# Reading a Greasy Helix and a Polar Edge on Phospholipase C

Our target is a phosphoinositide phospholipase C, an enzyme that cuts phosphoinositide lipids, and the sequence shown may be only one domain of it. The site poses a mixed chemical problem. One target helix offers greasy L144 and F148, then turns polar and charged through N151, Q155 and D159. Beside it, a loop runs through L32, P33, I34 and S35 into a short helix carrying V38 and L39. A binder has to satisfy oil, polar groups and charge in one footprint.

Target sequence: MGRILNPYSRAPPGPSTSLVGYPAPASPGPGLPISQDVLLMQKGTMMRKVRSKNWKKLRYFRLQEDGMTISHARQVGARAKASFSISDVETVRNGHESELLRSLAEEFPLEQGFTIVFHGRRSNLDLVANNVEEAQIWMKGLQLLVDFVTNMDQQERLDQYRAGWSQNGDQSH

The binder is a nanobody, numbered sequentially along the chain shown.

Starting binder sequence: QVQLQESGGGLVQPGGSLRLSCAASGSVDGITFMGWYRQPPGKQREWVATILSGRLELYADSVKGRFAISRDNAKNTVYLQMNDLKPEDTAVYYCNALAGKRLSWGQGTQVTVSS

The predicted pose of the binder on its target:
Amino acid sequence: MGRILNPYSRAPPGPSTSLVGYPAPASPGPGLPISQDVLLMQKGTMMRKVRSKNWKKLRYFRLQEDGMTISHARQVGARAKASFSISDVETVRNGHESELLRSLAEEFPLEQGFTIVFHGRRSNLDLVANNVEEAQIWMKGLQLLVDFVTNMDQQERLDQYRAGWSQNGDQSH
Amino acid sequence: QVQLQESGGGLVQPGGSLRLSCAASGSVDGITFMGWYRQPPGKQREWVATILSGRLELYADSVKGRFAISRDNAKNTVYLQMNDLKPEDTAVYYCNALAGKRLSWGQGTQVTVSS
């Protein structure tokens, strides 16, 4: 088979893309699985917080009801030990991009790991999920929320520029 | 390119209700969020509500409990149900959507809450 398969075939039900009577696979397709992602993040999951080769602790992580705050606790139902805002997050990286998580590849598949990178000088948060699917849920859901916050901030700055607010005493940011 | 068309605006008395619609067309594949902003007379545009990934609903504090955002994926349409409307809700309401890295805006629909 040297010829290119036709990925745009519309044969029913042959297109894994659900072409007949279905929305296109990406419209609103990728968004729908992502909507389950953020709901699962709100229910929360136990993940390993990793600070060193010798410090790996299970913590219960969840997205709070405001959709903007991630908290973690010792276990389900416990008072949160710490939290951060999605606005604190610069980006989310897969586990292959973390030296620490790579050093633990014999203990956990790297595909189960990911890193939350914060703005400023705040240390990265390395996490290992229970399985690859949960890692993907959290990485995709976090990136969606970060994209939303980034977009809101950019729109606020543009609106202030257009209004000529560069020096009119507005102390909000 | 995503095109957005708002409808459903109008004049309503305080305490009344309106439902705004935002129909998306064009390259609607990959829309990750859709939402509503509003621009009151003489003020900057402000965020109202967003529906992310078709399910997570986020609201500005000023509209929580009175407004509800929803989505009809079959029609590529997002709704804003506005209940218990107040004069301070008077504004031009804009729909937006993010698809890929491109943000698109509608032309706006006027909502006026006045006795």
């Amino acid at each position: 088979m040297g010829r290119i398969l036709n990925p745009y075939s519309r044969a029913p039900p042959g297109p894994s893309t659900s072409l007949v009577g279905y929305p296109a696979p990406a419209s609103p397709g990728p968004g729908l699985p992502i909507s389950q992602d953020v709901l699962l993040m709100q229910k929360g999951t136990m993940m390993r917080k990793v600070r060193s080769k010798n410090w790996k602790k299970l913590r219960y992580f969840r997205l709070q009801e405001d959709g903007m705050t991630i908290s973690h606790a010792r276990q389900v139902g416990a008072r949160a030990k710490a939290s951060f805002s999605i606005s604190d997050v610069e980006t989310v990286r897969n586990g292959h991009e973390s030296e620490l998580l790579r050093s633990l590849a014999e203990e956990f598949p790297l595909e189960q790991g990911f890193t939350i990178v914060f703005h400023g000088r705040r240390s990265n948060l390395d996490l290992v999920a229970n399985n690859v699917e949960e890692a993907q849920i959290w990485m995709k859901g976090l990136q969606l929320l970060v994209d939303f916050v980034t977009n809101m901030d950019q729109q606020e700055r543009l609106d202030q520029y257009r209004a000529g607010w560069s020096q009119n005493g507005d102390q909000s940011h | 390119q995503v095109q957005l068309q708002e409808s459903g605006g109008g004049l309503v008395q305080p305490g009344g209700s309106l439902r705004l619609s935002c129909a998306a067309s064009g390259s609607v594949d990959g829309i990750t969020f859709m939402g509503w902003y509003r621009q009151p007379p003489g003020k900057q545009r402000e965020w109202v509500a967003t529906i992310l990934s078709g399910r997570l609903e986020l609201y500005a504090d000023s509209v929580k409990g009175r407004f509800a955002i929803s989505r009809d994926n079959a029609k590529n349409t997002v709704y804003l149900q506005m209940n218990d409307l107040k004069p301070e809700d008077t504004a031009v309401y804009y729909c937006n959507a993010l698809a890929g890295k491109r943000l698109s805006w509608g032309q706006g629909t006027q909502v006026t809450v006045s006795s």

In the starting model, binder F33, W47, T50, L52 and L58 all meet target F148. Binder S53 hydrogen-bonds to the loop at I34 and S35, L103 lies against N151 and Q155, and framework R45 forms a salt bridge with D159.

Structures and binding effects here are all computed, not measured: each verdict reflects how a structure prediction model rated the interface. We compare each design with the working design, the best so far.

## T32L/L103D

When you put T32L/L103D into the binder, affinity for the target is predicted to fall sharply. T32, in CDR1, only grazes target L144, while L103, in CDR3, rests against N151 and Q155. With both edits, the model no longer places the binder confidently. Leucine near L144 and an acid near polar residues both look reasonable, so the contacts don't explain the drop. The starting binder remains the working design.

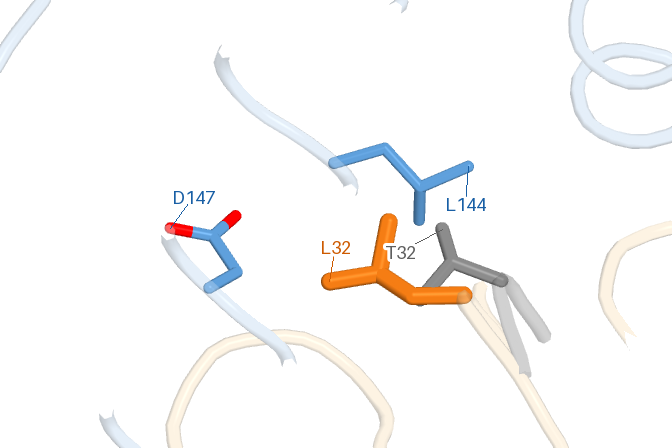
T32L laid onto the earlier design's pose, near target L144 and D147, with the old side chain gray, the new one orange and the target's residues blue. Only one of the repeated predictions is pictured each time, with dashes for its possible hydrogen bonds; the description keeps to bonds found in a majority of the models.

## F33W/L98H

F33W/L98H is likely a large improvement, and it becomes the working design. F33, in CDR1, touches target F148 and N151; W33 keeps both and adds L144 and D147. In CDR3, residue 98 has only a slight contact with N151 before and after. The whole pose shifts, and S53 loses its side-chain hydrogen bond to the backbone of S35. Tryptophan's larger aromatic surface may suit this greasy patch, though the pair was not separated.

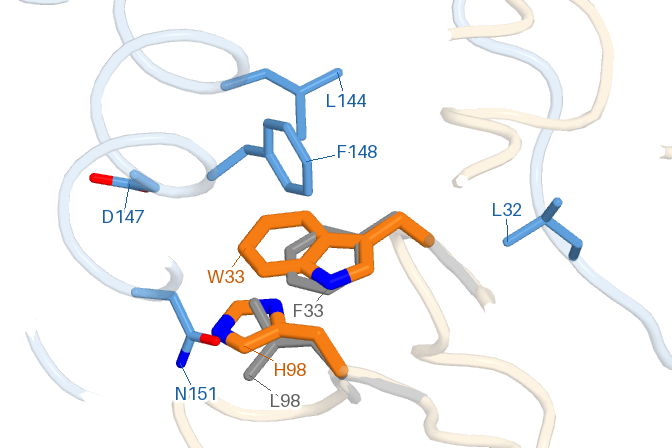
F33W/L98H, with the old binder laid onto the new pose, near target L32, L144, D147, F148 and N151.

## S53H/Y59L

Here S53H/Y59L lowers predicted binding by a large margin, so the working design stays. Both residues are in CDR2. S53 sits against target S35; Y59 has no steady target contact. In the edited model, neither has a dependable position. Histidine is much bulkier than serine, which may be a problem this close to the loop.

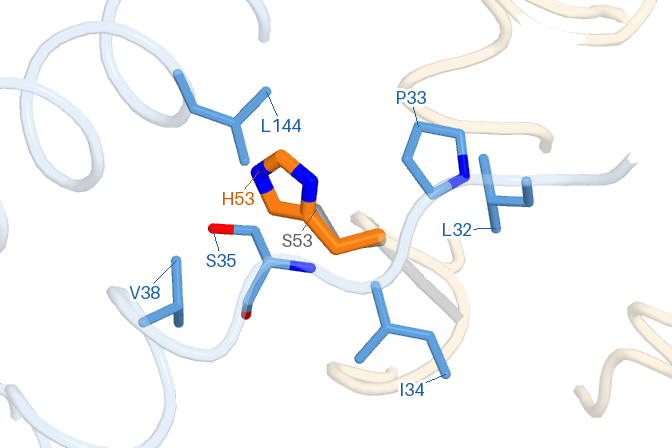
S53H laid onto the earlier design's pose, near target L32, P33, I34, S35, V38 and L144.

## S53A/L103D

When you put S53A/L103D into the binder, affinity for the target is predicted to rise, and this pair is carried forward. At 53, alanine's backbone now hydrogen-bonds with the backbone of target S35. At 103, leucine's contacts with N151 and Q155 give way to hydrogen bonds from aspartate to the same two residues. Elsewhere, framework R71 lets go of L32. A polar side chain plausibly suits polar neighbors better than leucine does, but we can't divide the gain between the edits.

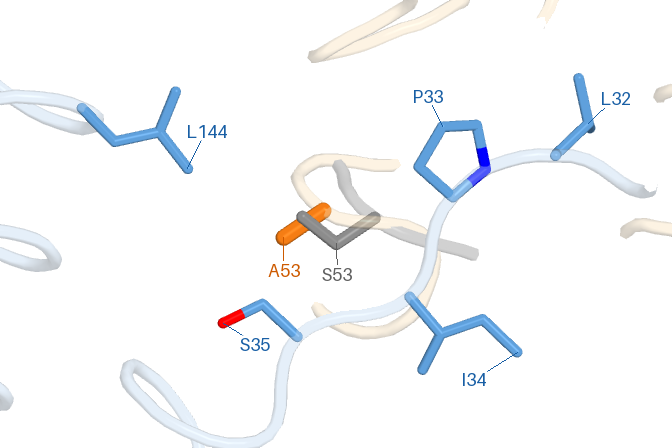
S53A near target L32, P33, I34, S35 and L144.

## T50Y/R55Y

T50Y/R55Y is likely a serious setback, and we keep the working design. Both positions are in CDR2: T50 meets target F148, and R55 lies along I34 and L39. The edited complex has no reliable arrangement to read. Tyrosine is far larger than threonine, so crowding at 50 is one possible reason.

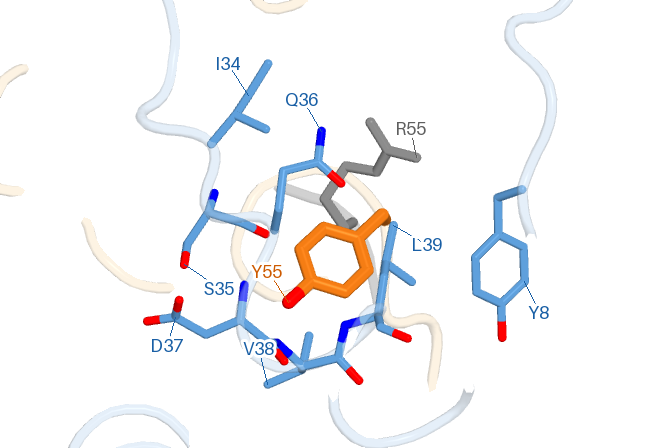
R55Y laid onto the earlier design's pose, near target Y8, I34, S35, Q36, D37, V38 and L39.

## A53P/L56E

Here A53P/L56E lowers predicted binding greatly, and the working design stands. A53 makes the backbone link to target S35, while L56, also in CDR2, covers V38 and G67. The model gives no trustworthy contacts for either replacement. Glutamate brings charge to a spot where leucine met greasy V38, and that may count against it; proline's effect can't be separated out.

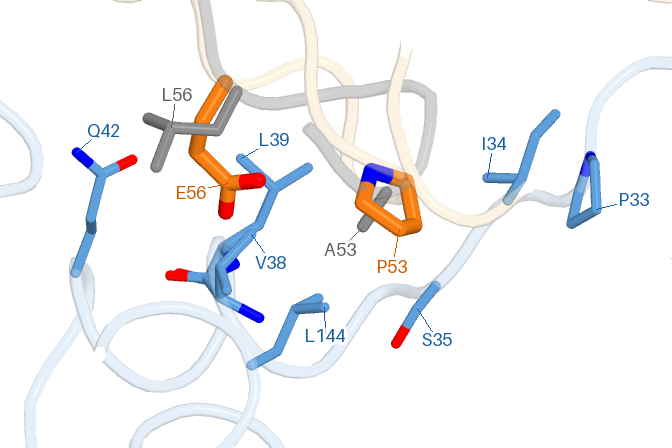
A53P/L56E laid onto the earlier design's pose, near target P33, I34, S35, V38, L39, Q42 and L144.

## I31L/L52Y

When you put I31L/L52Y into the binder, affinity for the target is predicted to drop a long way, leaving the working design unchanged. I31, in CDR1, lightly touches target L32 and P33. L52, in CDR2, is more deeply involved, meeting L144, L145 and F148. After the edits, the predicted interface loses its definition. Tyrosine's extra size may fit poorly among those three residues.

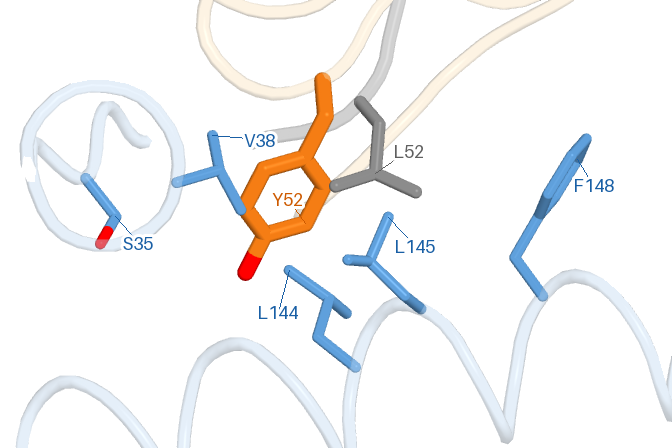
L52Y laid onto the earlier design's pose, near target S35, V38, L144, L145 and F148.

## D29N/L58M

D29N/L58M is likely a major setback, so neither edit is kept. D29, in CDR1, has a faint contact with target P33; L58, in CDR2, touches G67, M68 and F148. The model can't confidently dock the edited binder. Asparagine is close to aspartate in size, and methionine is greasy like leucine, so these contacts don't account for so large a drop.

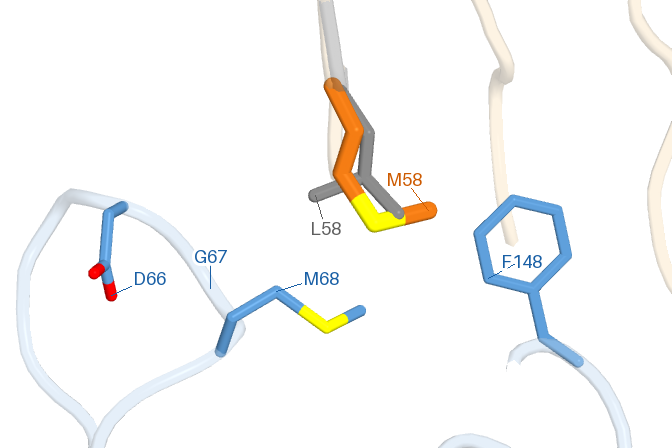
L58M laid onto the earlier design's pose, near target D66, G67, M68 and F148.

## A53H/D103P

Here A53H/D103P lowers predicted binding heavily, and the working design holds its place. A53 pairs backbone to backbone with target S35, and D103 hydrogen-bonds to N151 and Q155. Neither interaction can be read with confidence after the change. Proline's side chain can't form hydrogen bonds as aspartate's can, a likely part of the loss, with histidine's bulk another candidate.

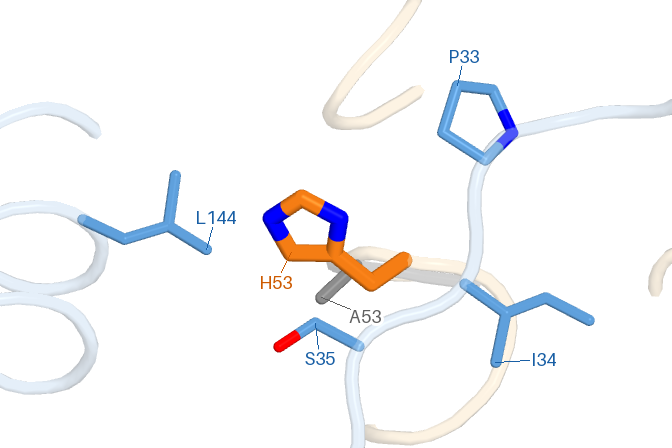
A53H laid onto the earlier design's pose, near target P33, I34, S35 and L144.

## D29E/I31T

When you put D29E/I31T into the binder, affinity for the target is predicted to fall steeply, so we return to the working design. Both residues are in CDR1 and contact the target lightly: D29 at P33, I31 at L32 and P33. The edited pose is too uncertain to interpret. Glutamate keeps the negative charge and threonine is more polar than isoleucine, but such slight contacts don't explain a fall this large.

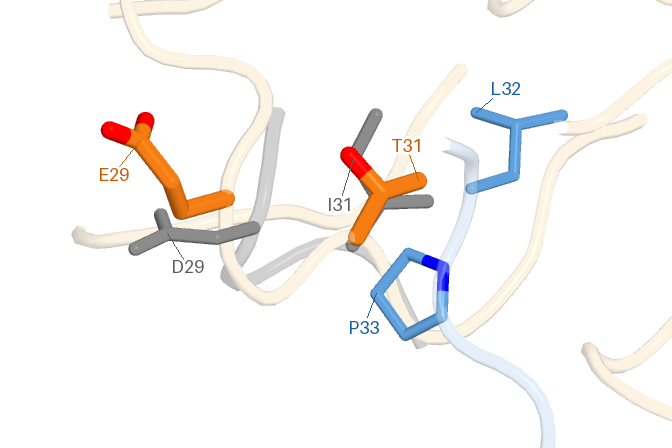
D29E/I31T laid onto the earlier design's pose, near target L32 and P33.

## T50D/R55K

T50D/R55K is likely a severe setback, and the working design carries on. T50 faces target F148; R55 runs along I34 and L39. With both changed, the model offers no firm binding arrangement. Lysine preserves the positive charge at 55, while aspartate puts a new negative charge beside greasy F148, which may be the more costly change.

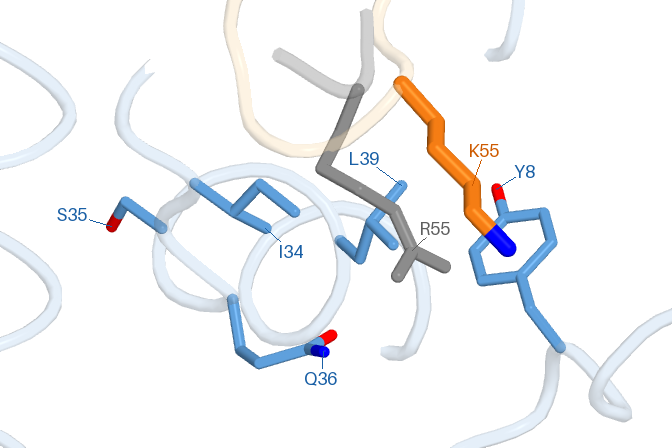
R55K laid onto the earlier design's pose, near target Y8, I34, S35, Q36 and L39.

## T50V/L52Q

Here T50V/L52Q lowers predicted binding by a wide margin, and neither edit goes forward. T50 touches target F148, and L52 sits with L144, L145 and F148. Confidence in the modelled interface disappears. Valine is about threonine's size, but glutamine sets a polar group among three greasy residues, a plausible source of trouble.

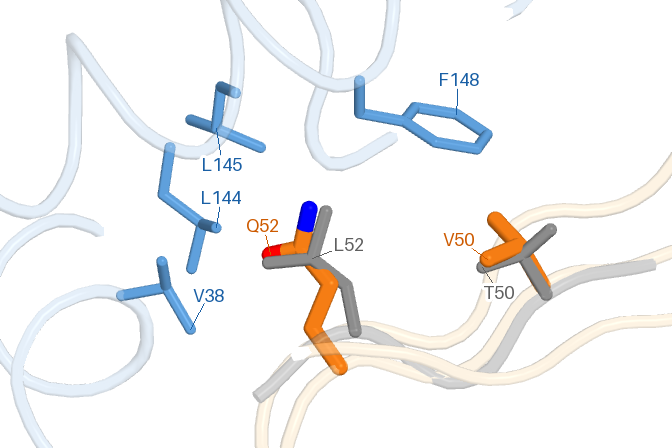
T50V/L52Q laid onto the earlier design's pose, near target V38, L144, L145 and F148.

## R55K/D103N

When you put R55K/D103N into the binder, affinity for the target is predicted to fall, though the pose stays readable. The working design stays. K55 keeps R55's contacts with target I34 and L39. N103 keeps the hydrogen bond to N151 but loses the one to Q155. Framework R45 also loses some contact with D159, while R71 gains contact with L32, including a hydrogen bond to its backbone. The lost Q155 bond may outweigh that gain.

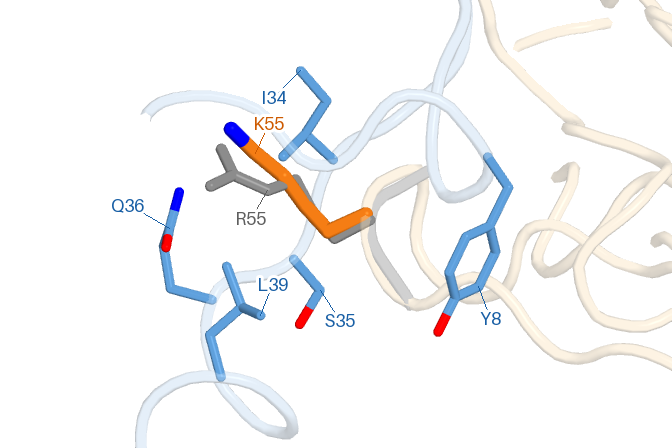
R55K near target Y8, I34, S35, Q36 and L39.

## T32R/L58R

T32R/L58R is likely a large setback, so the working design remains. T32 now rests against target L144, and L58 covers G67, M68 and F148. The edited binder has no settled predicted position. Two added positive charges facing mostly greasy residues are a reasonable suspect.

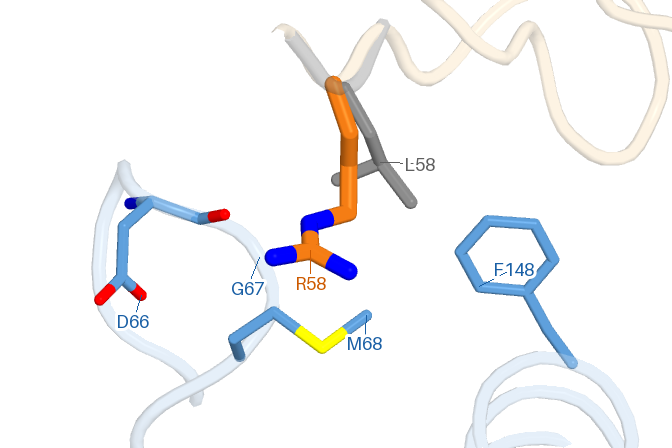
L58R laid onto the earlier design's pose, near target D66, G67, M68 and F148.

## W33V/R55D

Here W33V/R55D lowers predicted binding dramatically, and we stay with the working design. W33 spans target L144, D147, F148 and N151, while R55 meets I34 and L39. The model no longer supports a defined interface. Valine is much smaller than tryptophan and has no aromatic ring, so it probably covers less of that patch; aspartate's charge near I34 and L39 may also hurt.

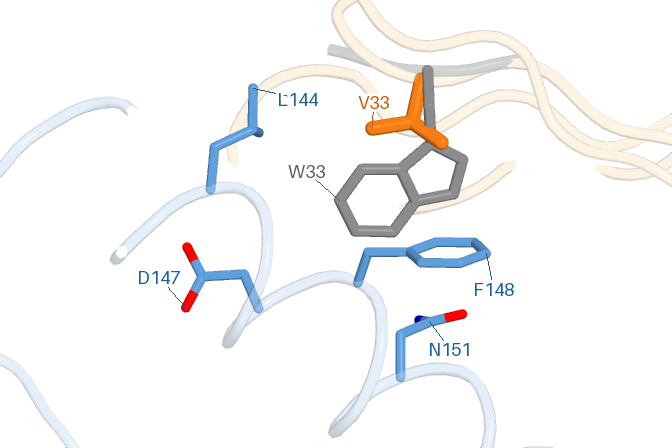
W33V laid onto the earlier design's pose, near target L144, D147, F148 and N151.

## R55V/R102V

When you put R55V/R102V into the binder, affinity for the target is predicted to rise, and the pair becomes the working design. V55 keeps the contact with target L39 but gives up I34. Residue 102, in CDR3, has no steady target contact either way, and framework Q44 loses A163. A small, greasy valine may suit L39, but fewer contacts don't by themselves explain a gain.

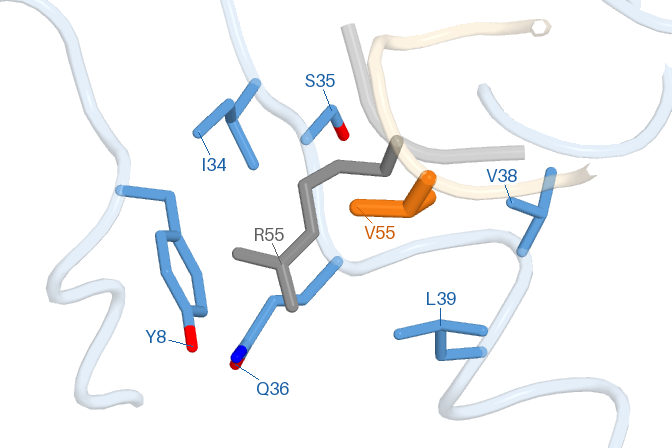
R55V near target Y8, I34, S35, Q36, V38 and L39.

## The final design

That last working design is the best overall, with predicted binding far better than the starting binder's. It carries F33W, S53A, R55V, L98H, R102V and L103D.

Final binder sequence: QVQLQESGGGLVQPGGSLRLSCAASGSVDGITWMGWYRQPPGKQREWVATILAGVLELYADSVKGRFAISRDNAKNTVYLQMNDLKPEDTAVYYCNAHAGKVDSWGQGTQVTVSS

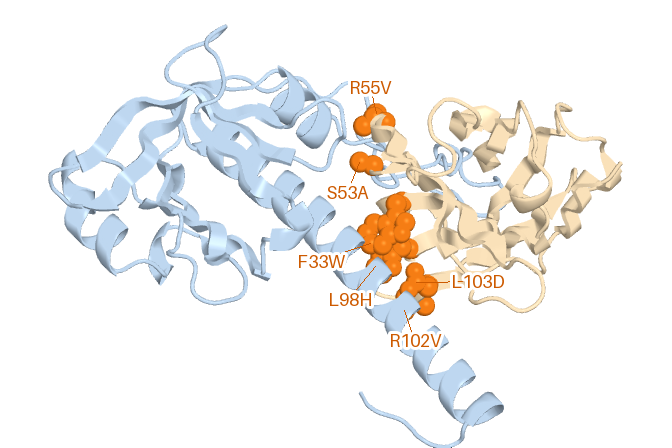
The whole final complex, with the target pale blue, the binder pale orange and the side chains that differ from the start shown as orange spheres.

## What this target wants from a binder

The predictions favor a broad aromatic at binder position 33, covering target L144 and F148; tryptophan arrives with a large gain, and valine appears only in a pair that loses heavily. Around it, keep leucine at 52 and 58 and threonine at 50. Every replacement tried there falls far behind, though always alongside another edit.

Facing the target's loop, position 53 favors a small residue whose backbone can pair with S35. Histidine falls far behind in two different pairs, and proline in one. Keep leucine at 56, against V38, and avoid a charge there. At 55, valine is the best choice seen, while tyrosine, lysine and aspartate all sit in losing pairs.

At the polar edge, position 103 favors aspartate, which can reach both N151 and Q155. Asparagine and proline look weaker, but aspartate's own first appearance, beside T32L, also loses. Framework R45 keeps its salt bridge with D159 and is never varied, so leaving it alone is the cautious choice.

Treat CDR1 positions 29, 31 and 32 with care: every pair that changes them loses heavily, for reasons their contacts don't show. Because all the edits come in pairs, these are leanings, best tested next as single changes.